The target was the Lcl C-terminal domain-containing protein from Oceanospirillaceae.

Target sequence: MHRYFMVCMLLLGSSYSGLVSANDDGFSGRFTVHEDGVVLDTLTGLTWQRCSLGARWQAEQGCLGEPELMTLAEAKFAAAQSGDGWRVPSIEELYSLVAPEQVNPAINATVFPDIIDSSEGAPYWSVTPIAELPPLTYYVDFMSGRVDGHSDGFALSVRLVRGE

Starting minibinder: ETERERERERERERAKELIVELVYAIEAIKMEERELRKEGGEEAKEIIKELKKIKKELRRQLREILSNYPDNSSLTFLFLQLN

Backbone model:
């Protein structure tokens, strides 16, 4: 059933000129970064906001502000207010951003520059409930790449997704 | 035999109950860590260190139980990185 949880990640060989490009996914052409702070993931066809909710993309400055911690209900409300098809991702969609051989953070930090390591890591909400363990809902910790669960009243970071 | 089949069923139900207990214990630890971080201070940092050790052990136990009961496959996503 969850065979698609393992997103196919291509490991590209580094070159000596590639010593300045540590993130294979970001330098392999997987992500197309647009000036308006939107990222197309060509591997999945999904479109992501480059900044977490609470921060705002500014050209030349990056994500201004910091990720805002939100309950899952607050995250869904904020997504609805954003319009344009933005939503809180499923666990499969969120996990697809985990970079398989990276830690601290386990995500392309050049493409997604606002991963803030707190003493709790960088946990991000999905909308996918853990069916056997209510009221728990899946999240991803982007410092470790670990999938875990929290009650949906717990406040975590949020990255919105849009996709066809 | 029928008695052995009933005993195996009881063991599966106990495993499911233990999985639930472990997950909620881990959840309670995460909540306590958040509260301790709000308090701050050196004593809170030491307690957080001990809570992290307990949480790591509970996750190890959870992984072991899940590996013995593959019909809990909807939960395997939690521990994809454990393989």
């Amino acid at each position: 059933m969850h065979r698609y949880f393992m997103v196919c990640m291509l490991l590209l060989g580094s070159s000596y000129s590639g010593l300045v490009s540590a993130n294979d996914d970001g330098f392999s052409g997987r992500f197309t970064v647009h000036e308006d702070g939107v990222v197309l993931d060509t591997l999945t066809g999904l479109t992501w906001q480059r900044c977490s909710l609470g921060a705002r993309w500014q050209a030349e400055q990056g994500c201004l502000g910091e990720p805002e911690l939100m309950t899952l209900a607050e995250a869904k409300f904020a997504a609805a207010q954003s319009g344009d098809g933005w939503r809180v991702p499923s666990i499969e969609e969120l996990y697809s951003l985990v970079a398989p051989e990276q830690v601290n953070p386990a995500i392309n930090a050049t493409v997604f520059p606002d991963i803030i390591d707190s003493s709790e890591g960088a946990p991000y909400w999905s909308v996918t409930p853990i069916a056997e363990l209510p009221p728990l809902t899946y999240y991803v910790d982007f410092m470790s790449g670990r999938v875990d669960g929290h009650s949906d009243g717990f406040a975590l970071s949020v990255r919105l997704v849009r996709g066809e | 035999e029928t008695e052995r089949e009933r005993e195996r069923e009881r063991e599966r139900e106990r495993a499911k109950e233990l999985i639930v207990e472990l997950v909620y214990a881990i959840e309670a630890i995460k909540m306590e860590e958040r509260e301790l971080r709000k308090e701050g201070g050196e004593e809170a940092k030491e307690i957080i260190k001990e809570l992290k050790k307990i949480k790591k052990e509970l996750r190890r136990q959870l992984r072991e139980i899940l590996s013995n009961y593959p019909d809990n496959s909807s939960l395997t996503f939690l521990f994809l990185q454990l393989n």

All structures and binding changes described here came from computational prediction, not from laboratory measurement.

## Mutant 1

The starting binder, the first reference, received p.Arg59Gln and p.Leu75His. Its Arg59, in the second helix, had formed a salt bridge with target Asp148 despite lying near the like-charged target Arg146. Leu75, in the C-terminal loop, had rested against target Glu132 and Leu133.

The mutant underperformed in silico and had no reliable binding pose. Losing the charge pair, the nonpolar contact or both may have been responsible.

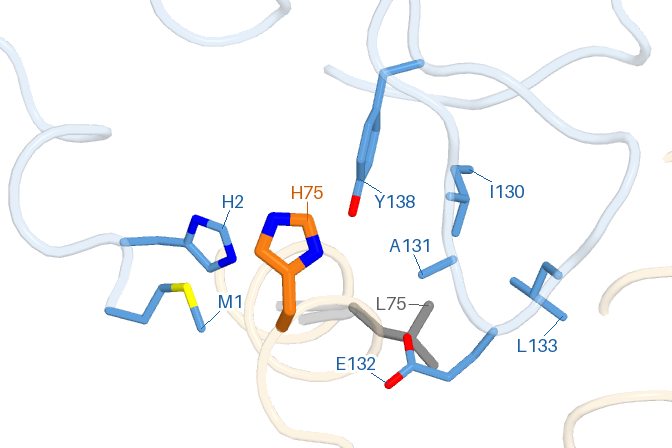
Binder p.Leu75His overlaid on the reference pose near target Glu132 and Leu133, with the old side chain gray, the new one orange and target residues blue. The close-ups each come from a single predicted structure, whose polar contacts are dashed; some don't hold up in repeat predictions, and the text doesn't count them.

## Mutant 2

This mutant combined p.Arg34Pro, p.Phe77Leu and p.Leu80Phe. In the first helix, Arg34 had paired with target Glu120 and contacted Phe154 and the Ala155 backbone. In the loop, Phe77 had nestled among target Ile91, Tyr95, Tyr138 and Val147, while Leu80 met target Tyr95.

Predicted binding was essentially unchanged, and the reference stayed. Leu77 only grazed target Tyr138, and Pro34 and Phe80 made no lasting contact. The contacts did not explain why these losses were tolerated.

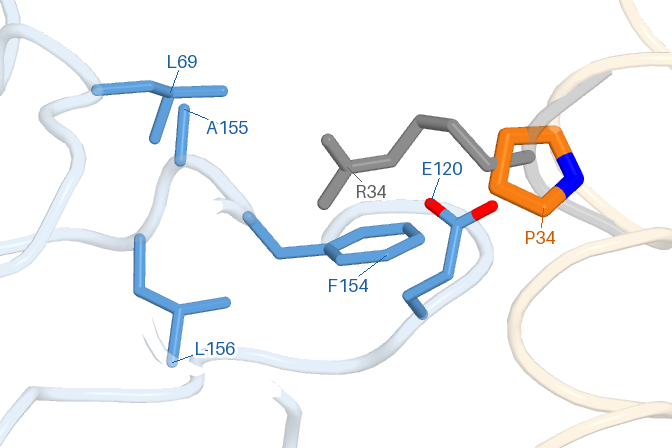
Binder p.Arg34Pro near target Glu120, Phe154 and Ala155.

## Mutant 3

Here p.Tyr24Asp joined p.Arg59Met and p.Leu75Asn. First-helix Tyr24 had leaned on target Leu136 and hydrogen-bonded to the Pro134 backbone. Arg59 had paired with target Asp148, and Leu75 had touched target Glu132 and Leu133.

The combination was predicted to diminish binding sharply, and no dependable pose emerged. Placing small polar side chains beside the target's leucines while removing a salt bridge was plausibly too costly.

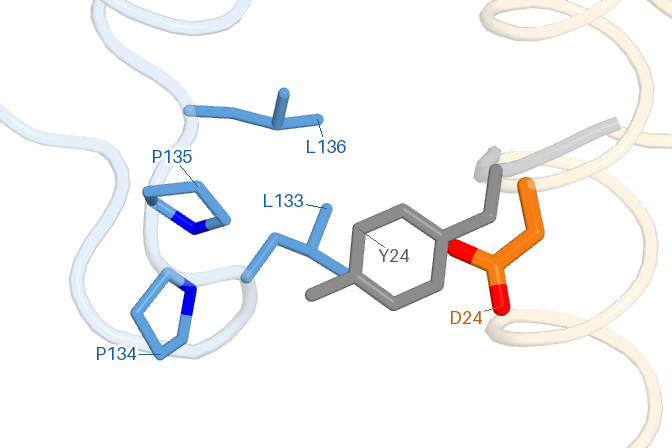
Binder p.Tyr24Asp overlaid on the reference pose near target Pro134 and Leu136.

## Mutant 4

The substitutions were p.Lys30Pro, p.Leu75Lys, p.Leu78Phe and p.Gln81Phe. First-helix Lys30 had engaged target Asp148, Gly149 and His150. In the loop, Leu75 had met target Glu132 and Leu133, Leu78 had covered target Tyr138, and Gln81 had brushed target Tyr95 and Arg146.

This mutant badly underperformed in silico, with its placement uncertain. Proline cannot form lysine's salt bridge and may have distorted the helix, though the loop substitutions could also have contributed.

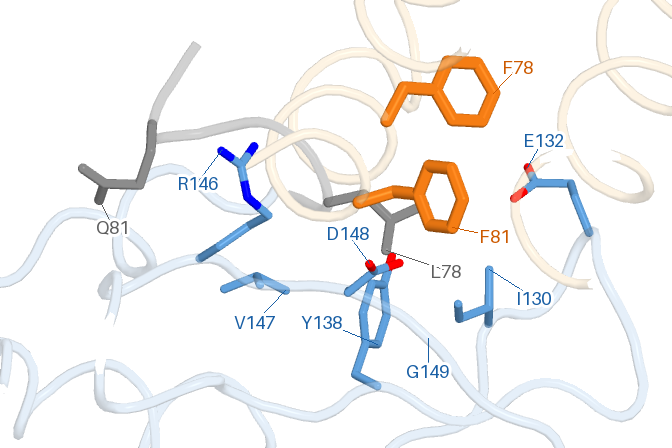
Binder p.Leu78Phe and p.Gln81Phe overlaid on the reference pose near target Tyr138 and Arg146.

## Mutant 5

Next came p.Glu27Asn, p.Arg37Lys, p.Phe77His and p.Gln81Gly. Along the first helix, Glu27 had hydrogen-bonded to target His150 and Ser151, and Arg37 had engaged target Ser119 and Glu120. Phe77 had occupied the patch around target Ile91 and Tyr138, while Gln81 made only glancing contact.

Binding was predicted to diminish, and the pose was unresolved. The shorter side chains at 27 and 37 may have fallen short of their polar partners.

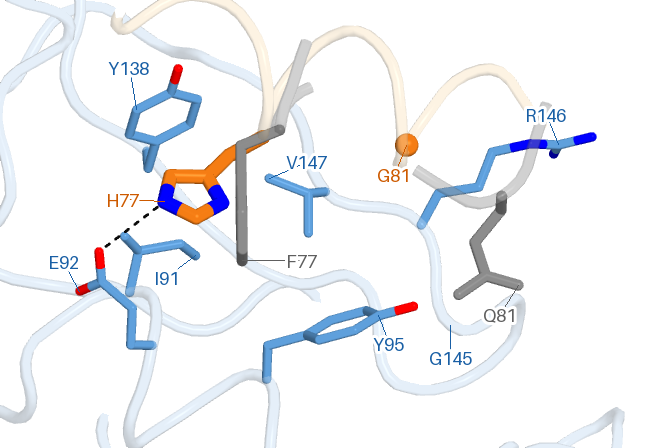
Binder p.Phe77His and p.Gln81Gly near target Ile91, Tyr95, Tyr138 and Arg146.

## Mutant 6

This mutant carried p.Glu27Tyr, p.Arg34Thr, p.Ser73Val and p.Phe77Met. Glu27 had bonded to target His150 and Ser151, Arg34 had paired with target Glu120, and Phe77 had lain against target Ile91 and Tyr138. Loop residue Ser73 had no regular partner.

It underperformed heavily in silico and yielded no trustworthy pose. Since mutant 2 had tolerated other replacements at 34 and 77, the bulky ring at 27 was a reasonable suspect.

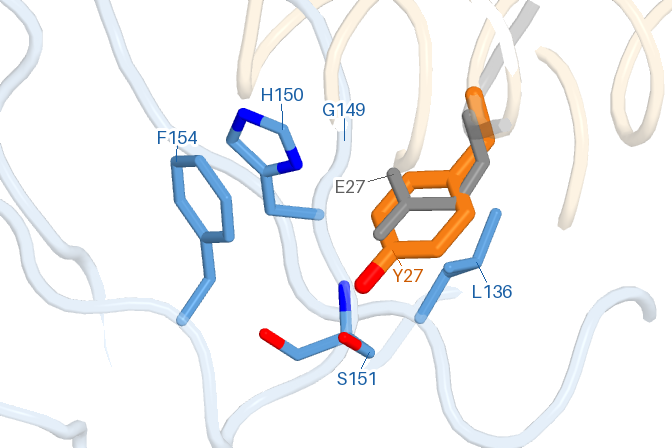
Binder p.Glu27Tyr overlaid on the reference pose near target His150 and Ser151.

## Mutant 7

Here p.Arg34His was paired with p.Leu82Pro. Arg34 had contacted target Glu120, Phe154 and Ala155, whereas Leu82, near the C-terminus, had no stable contact.

The pair was predicted to boost binding greatly, and this mutant became the reference. His34 hydrogen-bonded to target Glu120 and lay against Phe154. Pro82 settled on target Gly145, and binder Gln81 gained a hydrogen bond to the target's Val147 backbone. Proline may have stiffened the tail against that strand, although neither substitution was tested alone.

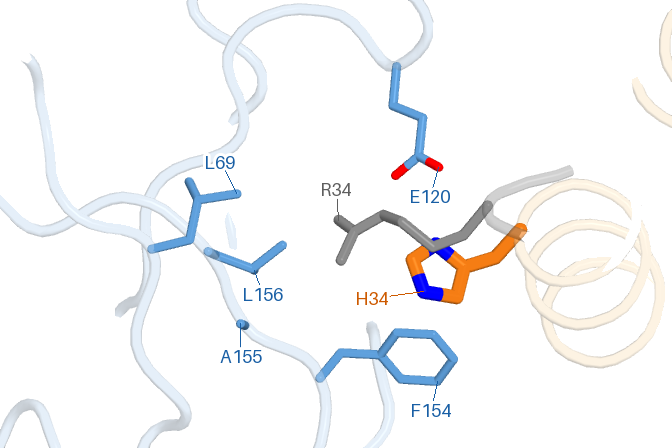
Binder p.Arg34His near target Glu120 and Phe154.

## Mutant 8

The new reference received p.Tyr24Gln, p.Glu27Asp and p.Gln81Ile. Tyr24 had contacted target Leu133, Pro134 and Leu136, Glu27 had bonded to target His150 and Ser151, and Gln81 had engaged target Arg146 and Val147.

The mutant fell far behind in silico. In a shifted pose, Gln24 and Ile81 merely skimmed the target, and binder Lys30 lost its salt bridge to target Asp148. Asp27 still bonded to both partners, so weaker anchoring elsewhere may have mattered.

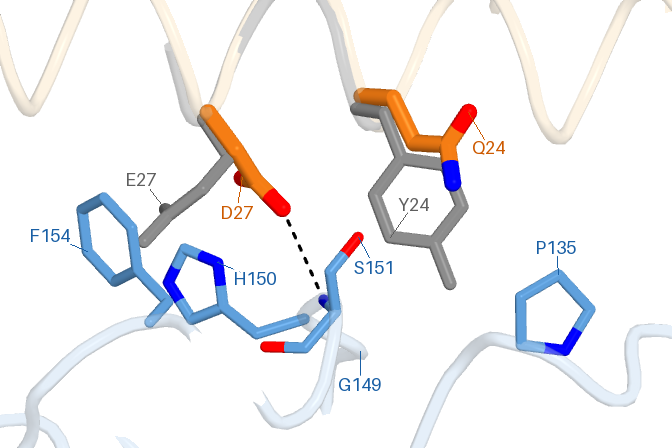
Binder p.Glu27Asp and p.Tyr24Gln near target Pro135, His150 and Ser151, with the reference overlaid on the mutant's pose.

## Mutant 9

This mutant combined p.Glu17Ser with the reversion p.His34Arg. First-helix Glu17 had no consistent partner, while His34 had contacted target Glu120 and Phe154.

Binding was predicted to diminish. Ser17 stayed out of contact, Arg34 kept only target Phe154, and binder Arg37 lost some of its hold on target Ser119. A looser fit around target Ser119 and Glu120 was a possible cause.

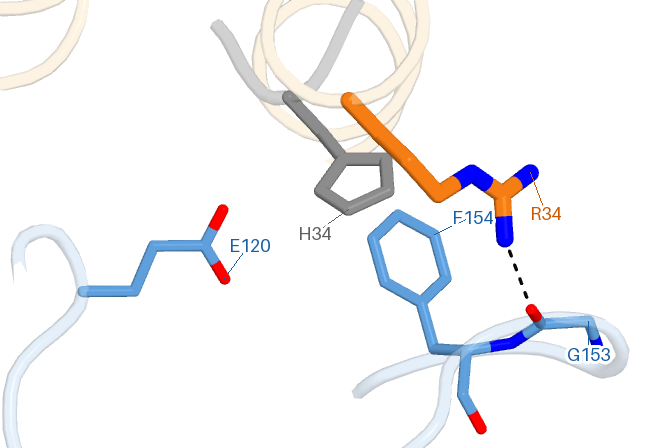
Binder p.His34Arg near target Glu120 and Phe154.

## Mutant 10

The substitutions were p.Glu27Asp, p.Phe77Tyr and p.Gln81Glu. Glu27 had contacted target Leu136, His150 and Ser151, Phe77 had sat against target Ile91, Glu92 and Tyr138, and Gln81 had engaged target Arg146 and Val147.

The mutant underperformed in silico. Yet Asp27 kept its partners, Tyr77 hydrogen-bonded to target Glu92, and Glu81 formed a salt bridge with target Arg146. The added polar contacts perhaps failed to offset lost packing of binder Met31 against target Phe154 and binder Leu75 against target Glu132.

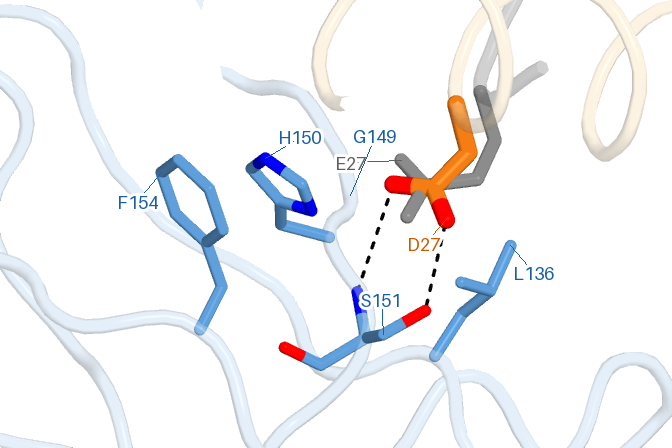
Binder p.Glu27Asp near target Leu136, His150 and Ser151.

## Mutant 11

Here p.Glu27Arg accompanied p.Leu80Phe. Glu27 had hydrogen-bonded to target His150 and Ser151, and Leu80 had rested on target Tyr95.

A steep drop in binding was predicted, with no credible pose. Phe80 had been tolerated in mutant 2, on the earlier reference, which pointed toward the charge reversal. Arginine cannot accept hydrogen bonds as a carboxylate does.

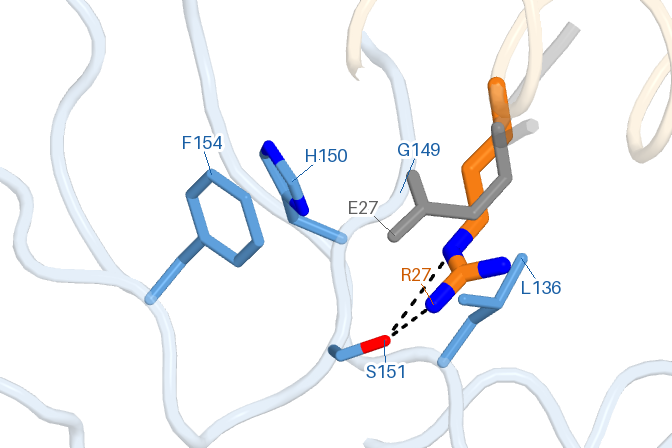
Binder p.Glu27Arg near target His150 and Ser151.

## Mutant 12

This mutant carried p.Glu27Asp, p.Arg59Gln and p.Leu75Phe. Glu27 had bonded to target His150 and Ser151, Arg59 had lain along target Arg146 while pairing with Asp148, and Leu75 had touched target Glu132.

It underperformed by a wide margin in silico and could not be placed reliably. Shortening one polar anchor while neutralizing another may have weakened both helices' grip.

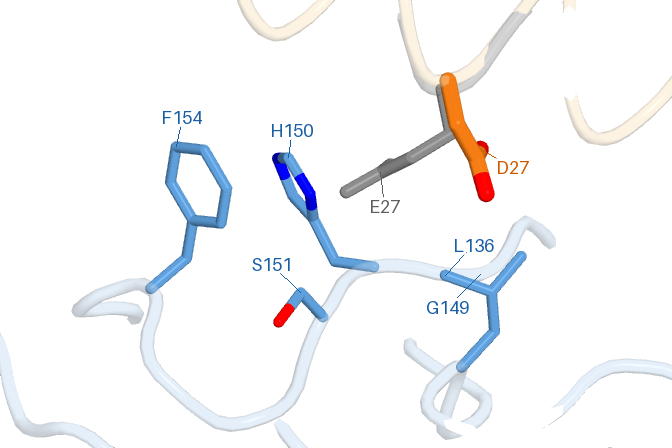
Binder p.Glu27Asp overlaid on the reference pose near target His150 and Ser151.

## Mutant 13

Again p.Glu27Asp and p.Arg59Gln appeared, now with p.Phe77Tyr. The original residues had engaged target His150 and Ser151, target Arg146 and Asp148, and target Ile91, Glu92 and Tyr138, respectively.

Binding was predicted to diminish greatly. Asp27 kept its partners and Tyr77 bonded to target Glu92, but Gln59 scarcely reached target Asp148, and binder His34 lost its bond to target Glu120. The larger setback than in mutant 10 suggested that Arg59 mattered, although position 81 also differed.

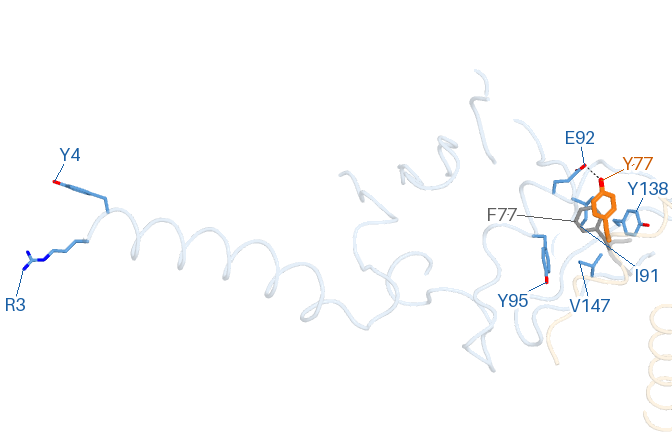
Binder p.Phe77Tyr near target Ile91, Glu92 and Tyr138.

## Mutant 14

Next were p.Arg59Met, p.Leu75Phe and p.Gln81Asn. Arg59 had paired with target Asp148, Leu75 had touched target Glu132, and Gln81 had engaged target Arg146 and Val147.

The reference outperformed this mutant in silico. Phe75 reached target Leu133, but Met59 only brushed target Arg146 and Asn81 only brushed target Tyr95. New contacts from binder Lys16 and Phe79 apparently did not compensate for the lost salt bridge and hydrogen bonds.

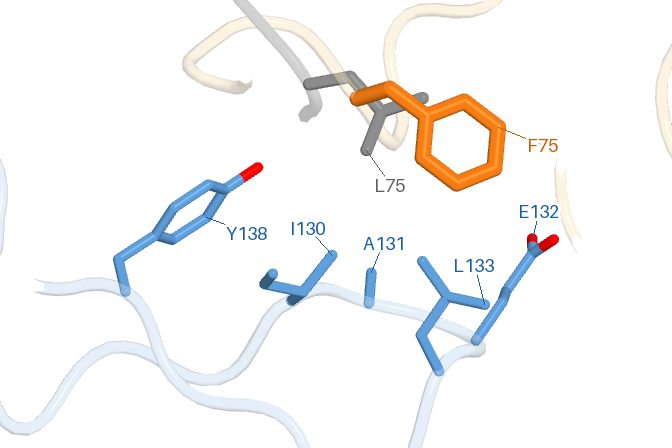
Binder p.Leu75Phe near target Glu132 and Leu133.

## Mutant 15

The first helix received p.Val20Tyr, p.Val23Leu and p.Glu27Met. Both valines had rested against target Leu133, and Glu27 had bonded to target His150 and Ser151.

These were predicted to diminish binding severely, leaving the pose undetermined. Methionine could not replace glutamate's hydrogen bonds, and the larger side chains may have crowded target Leu133.

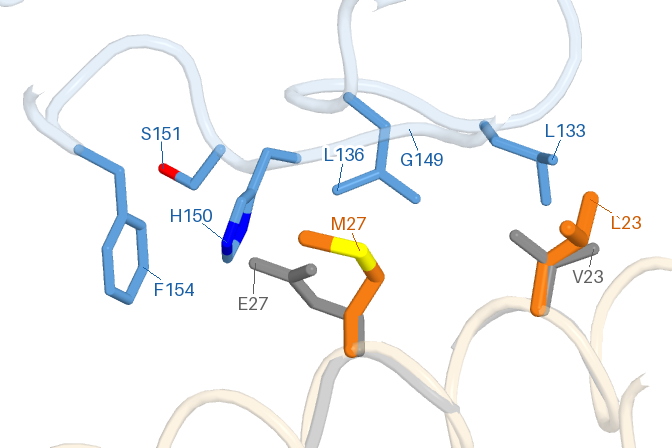
Binder p.Glu27Met and p.Val23Leu overlaid on the reference pose near target Leu133, His150 and Ser151.

## Mutant 16

This mutant combined p.Val20Ile, p.His34Arg and p.Leu62Lys. Val20 had touched target Leu133, His34 had contacted target Glu120 and Phe154, and second-helix Leu62 had no persistent partner.

It outperformed the reference in silico and replaced it. The pose shifted, with Ile20 spanning target Leu133 and Pro135 while binder Tyr24 lost its bond to target Pro134. Salt bridges linked binder Lys62, Arg34 and Lys16 to target Asp148, Glu120 and Glu132, respectively. Better charge matching probably helped, but given mutant 9, arginine's value at 34 seemed to depend on context.

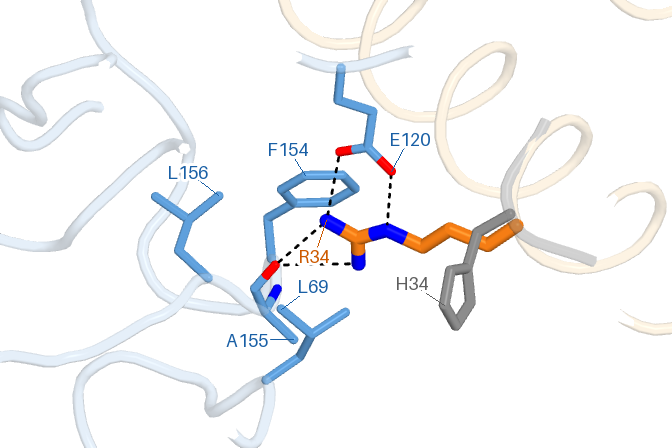
Binder p.His34Arg near target Leu69, Glu120 and Phe154, with the reference overlaid on the mutant's pose.

## Mutant 17

The updated reference received p.Tyr24Phe, p.Glu33Ile, p.Ser67Ala and p.Tyr69Met. Tyr24 had only skimmed target Pro135 and Ser151, and first-helix Glu33 had hydrogen-bonded to target Ser119. Second-helix Ser67 had no partner, and loop residue Tyr69 had grazed target Glu132.

The set was predicted to boost binding and was carried forward. None of the new side chains made substantial contact. However, binder Arg12 paired with target Glu132, and Lys30 paired with target Glu120 as Arg37 let go. Removing a negative charge near that acidic site may have helped indirectly.

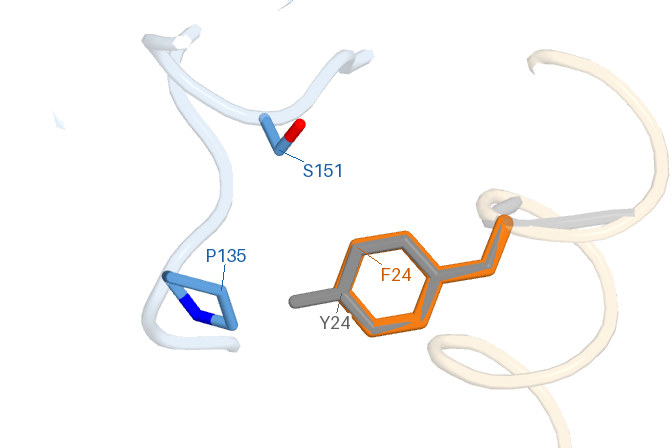
Binder p.Tyr24Phe near target Pro135 and Ser151.

## Mutant 18

The substitutions were p.Glu27Asp, p.Ser74Gly and p.Leu80Ile. Glu27 had bonded to target His150 and Ser151, loop residue Ser74 had brushed target Glu132 and Tyr138, and Leu80 had rested on target Tyr95.

The mutant underperformed markedly in silico. Asp27 kept target His150 but lost Ser151, Gly74 and Ile80 made no lasting contact, and binder Lys30 lost target Glu120. A shorter acid and a more flexible loop may together have loosened the fit.

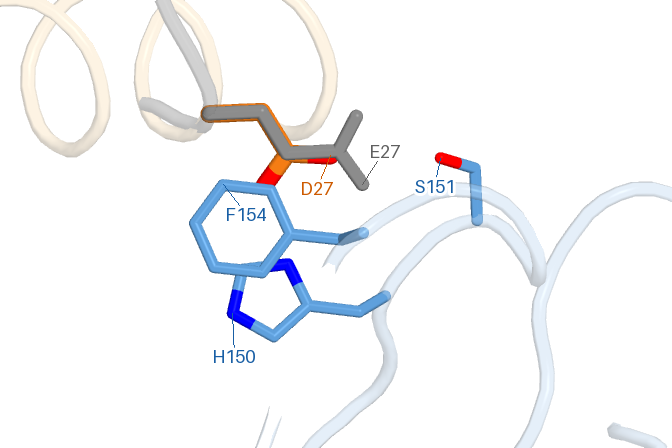
Binder p.Glu27Asp near target His150, Ser151 and Phe154.

## What the predictions favored

Mutant 17 was the best design, far outperforming the start in silico with a confidently modelled interface. It retained p.Val20Ile, p.Tyr24Phe, p.Glu33Ile, p.Leu62Lys, p.Ser67Ala, p.Tyr69Met and p.Leu82Pro, with position 34 back to arginine.

Final sequence: ETERERERERERERAKELIIELVFAIEAIKMEIRELRKEGGEEAKEIIKELKKIKKELRRQKREILANMPDNSSLTFLFLQPN

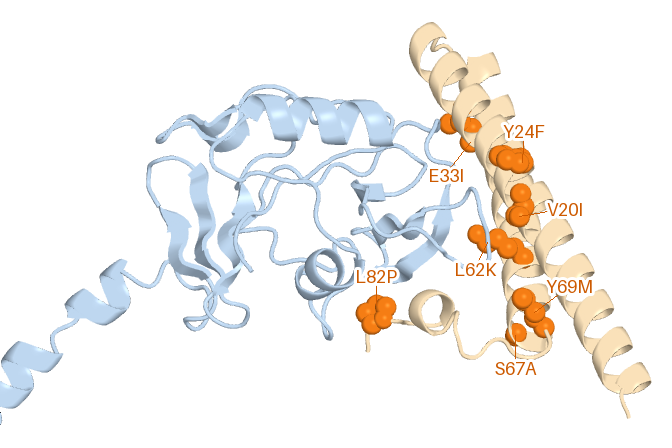
The final complex, with the target pale blue, the binder pale orange and side chains differing from the start shown as orange spheres.

The predictions favored positive binder side chains facing the target's acids: Arg12 and Lys16 at target Glu132, Lys30 and Arg34 at target Glu120, and Lys62 at target Asp148. Histidine also served at 34. Binder Glu27 was the most consistent preference, with a carboxylate reaching target His150 and Ser151.

Nonpolar contacts came from binder Ile19, Ile20, Val23 and Leu75 around target Leu133, Pro135 and Leu136, and from binder Met31 against target Phe154. In the tail, Phe77, Leu78 and Leu80 covered target Ile91, Tyr95 and Tyr138, though 77 and 80 tolerated change in one mutant. Binder Gln81 and Pro82 met target Arg146 and Gly145, respectively.

Substitutions always came in groups, so individual preferences remained inferences. With that caveat, the predictions argued against replacing binder Glu27, even with aspartate, neutralizing Arg59, or exchanging Leu75 or Gln81, since every mutant that did so underperformed in silico.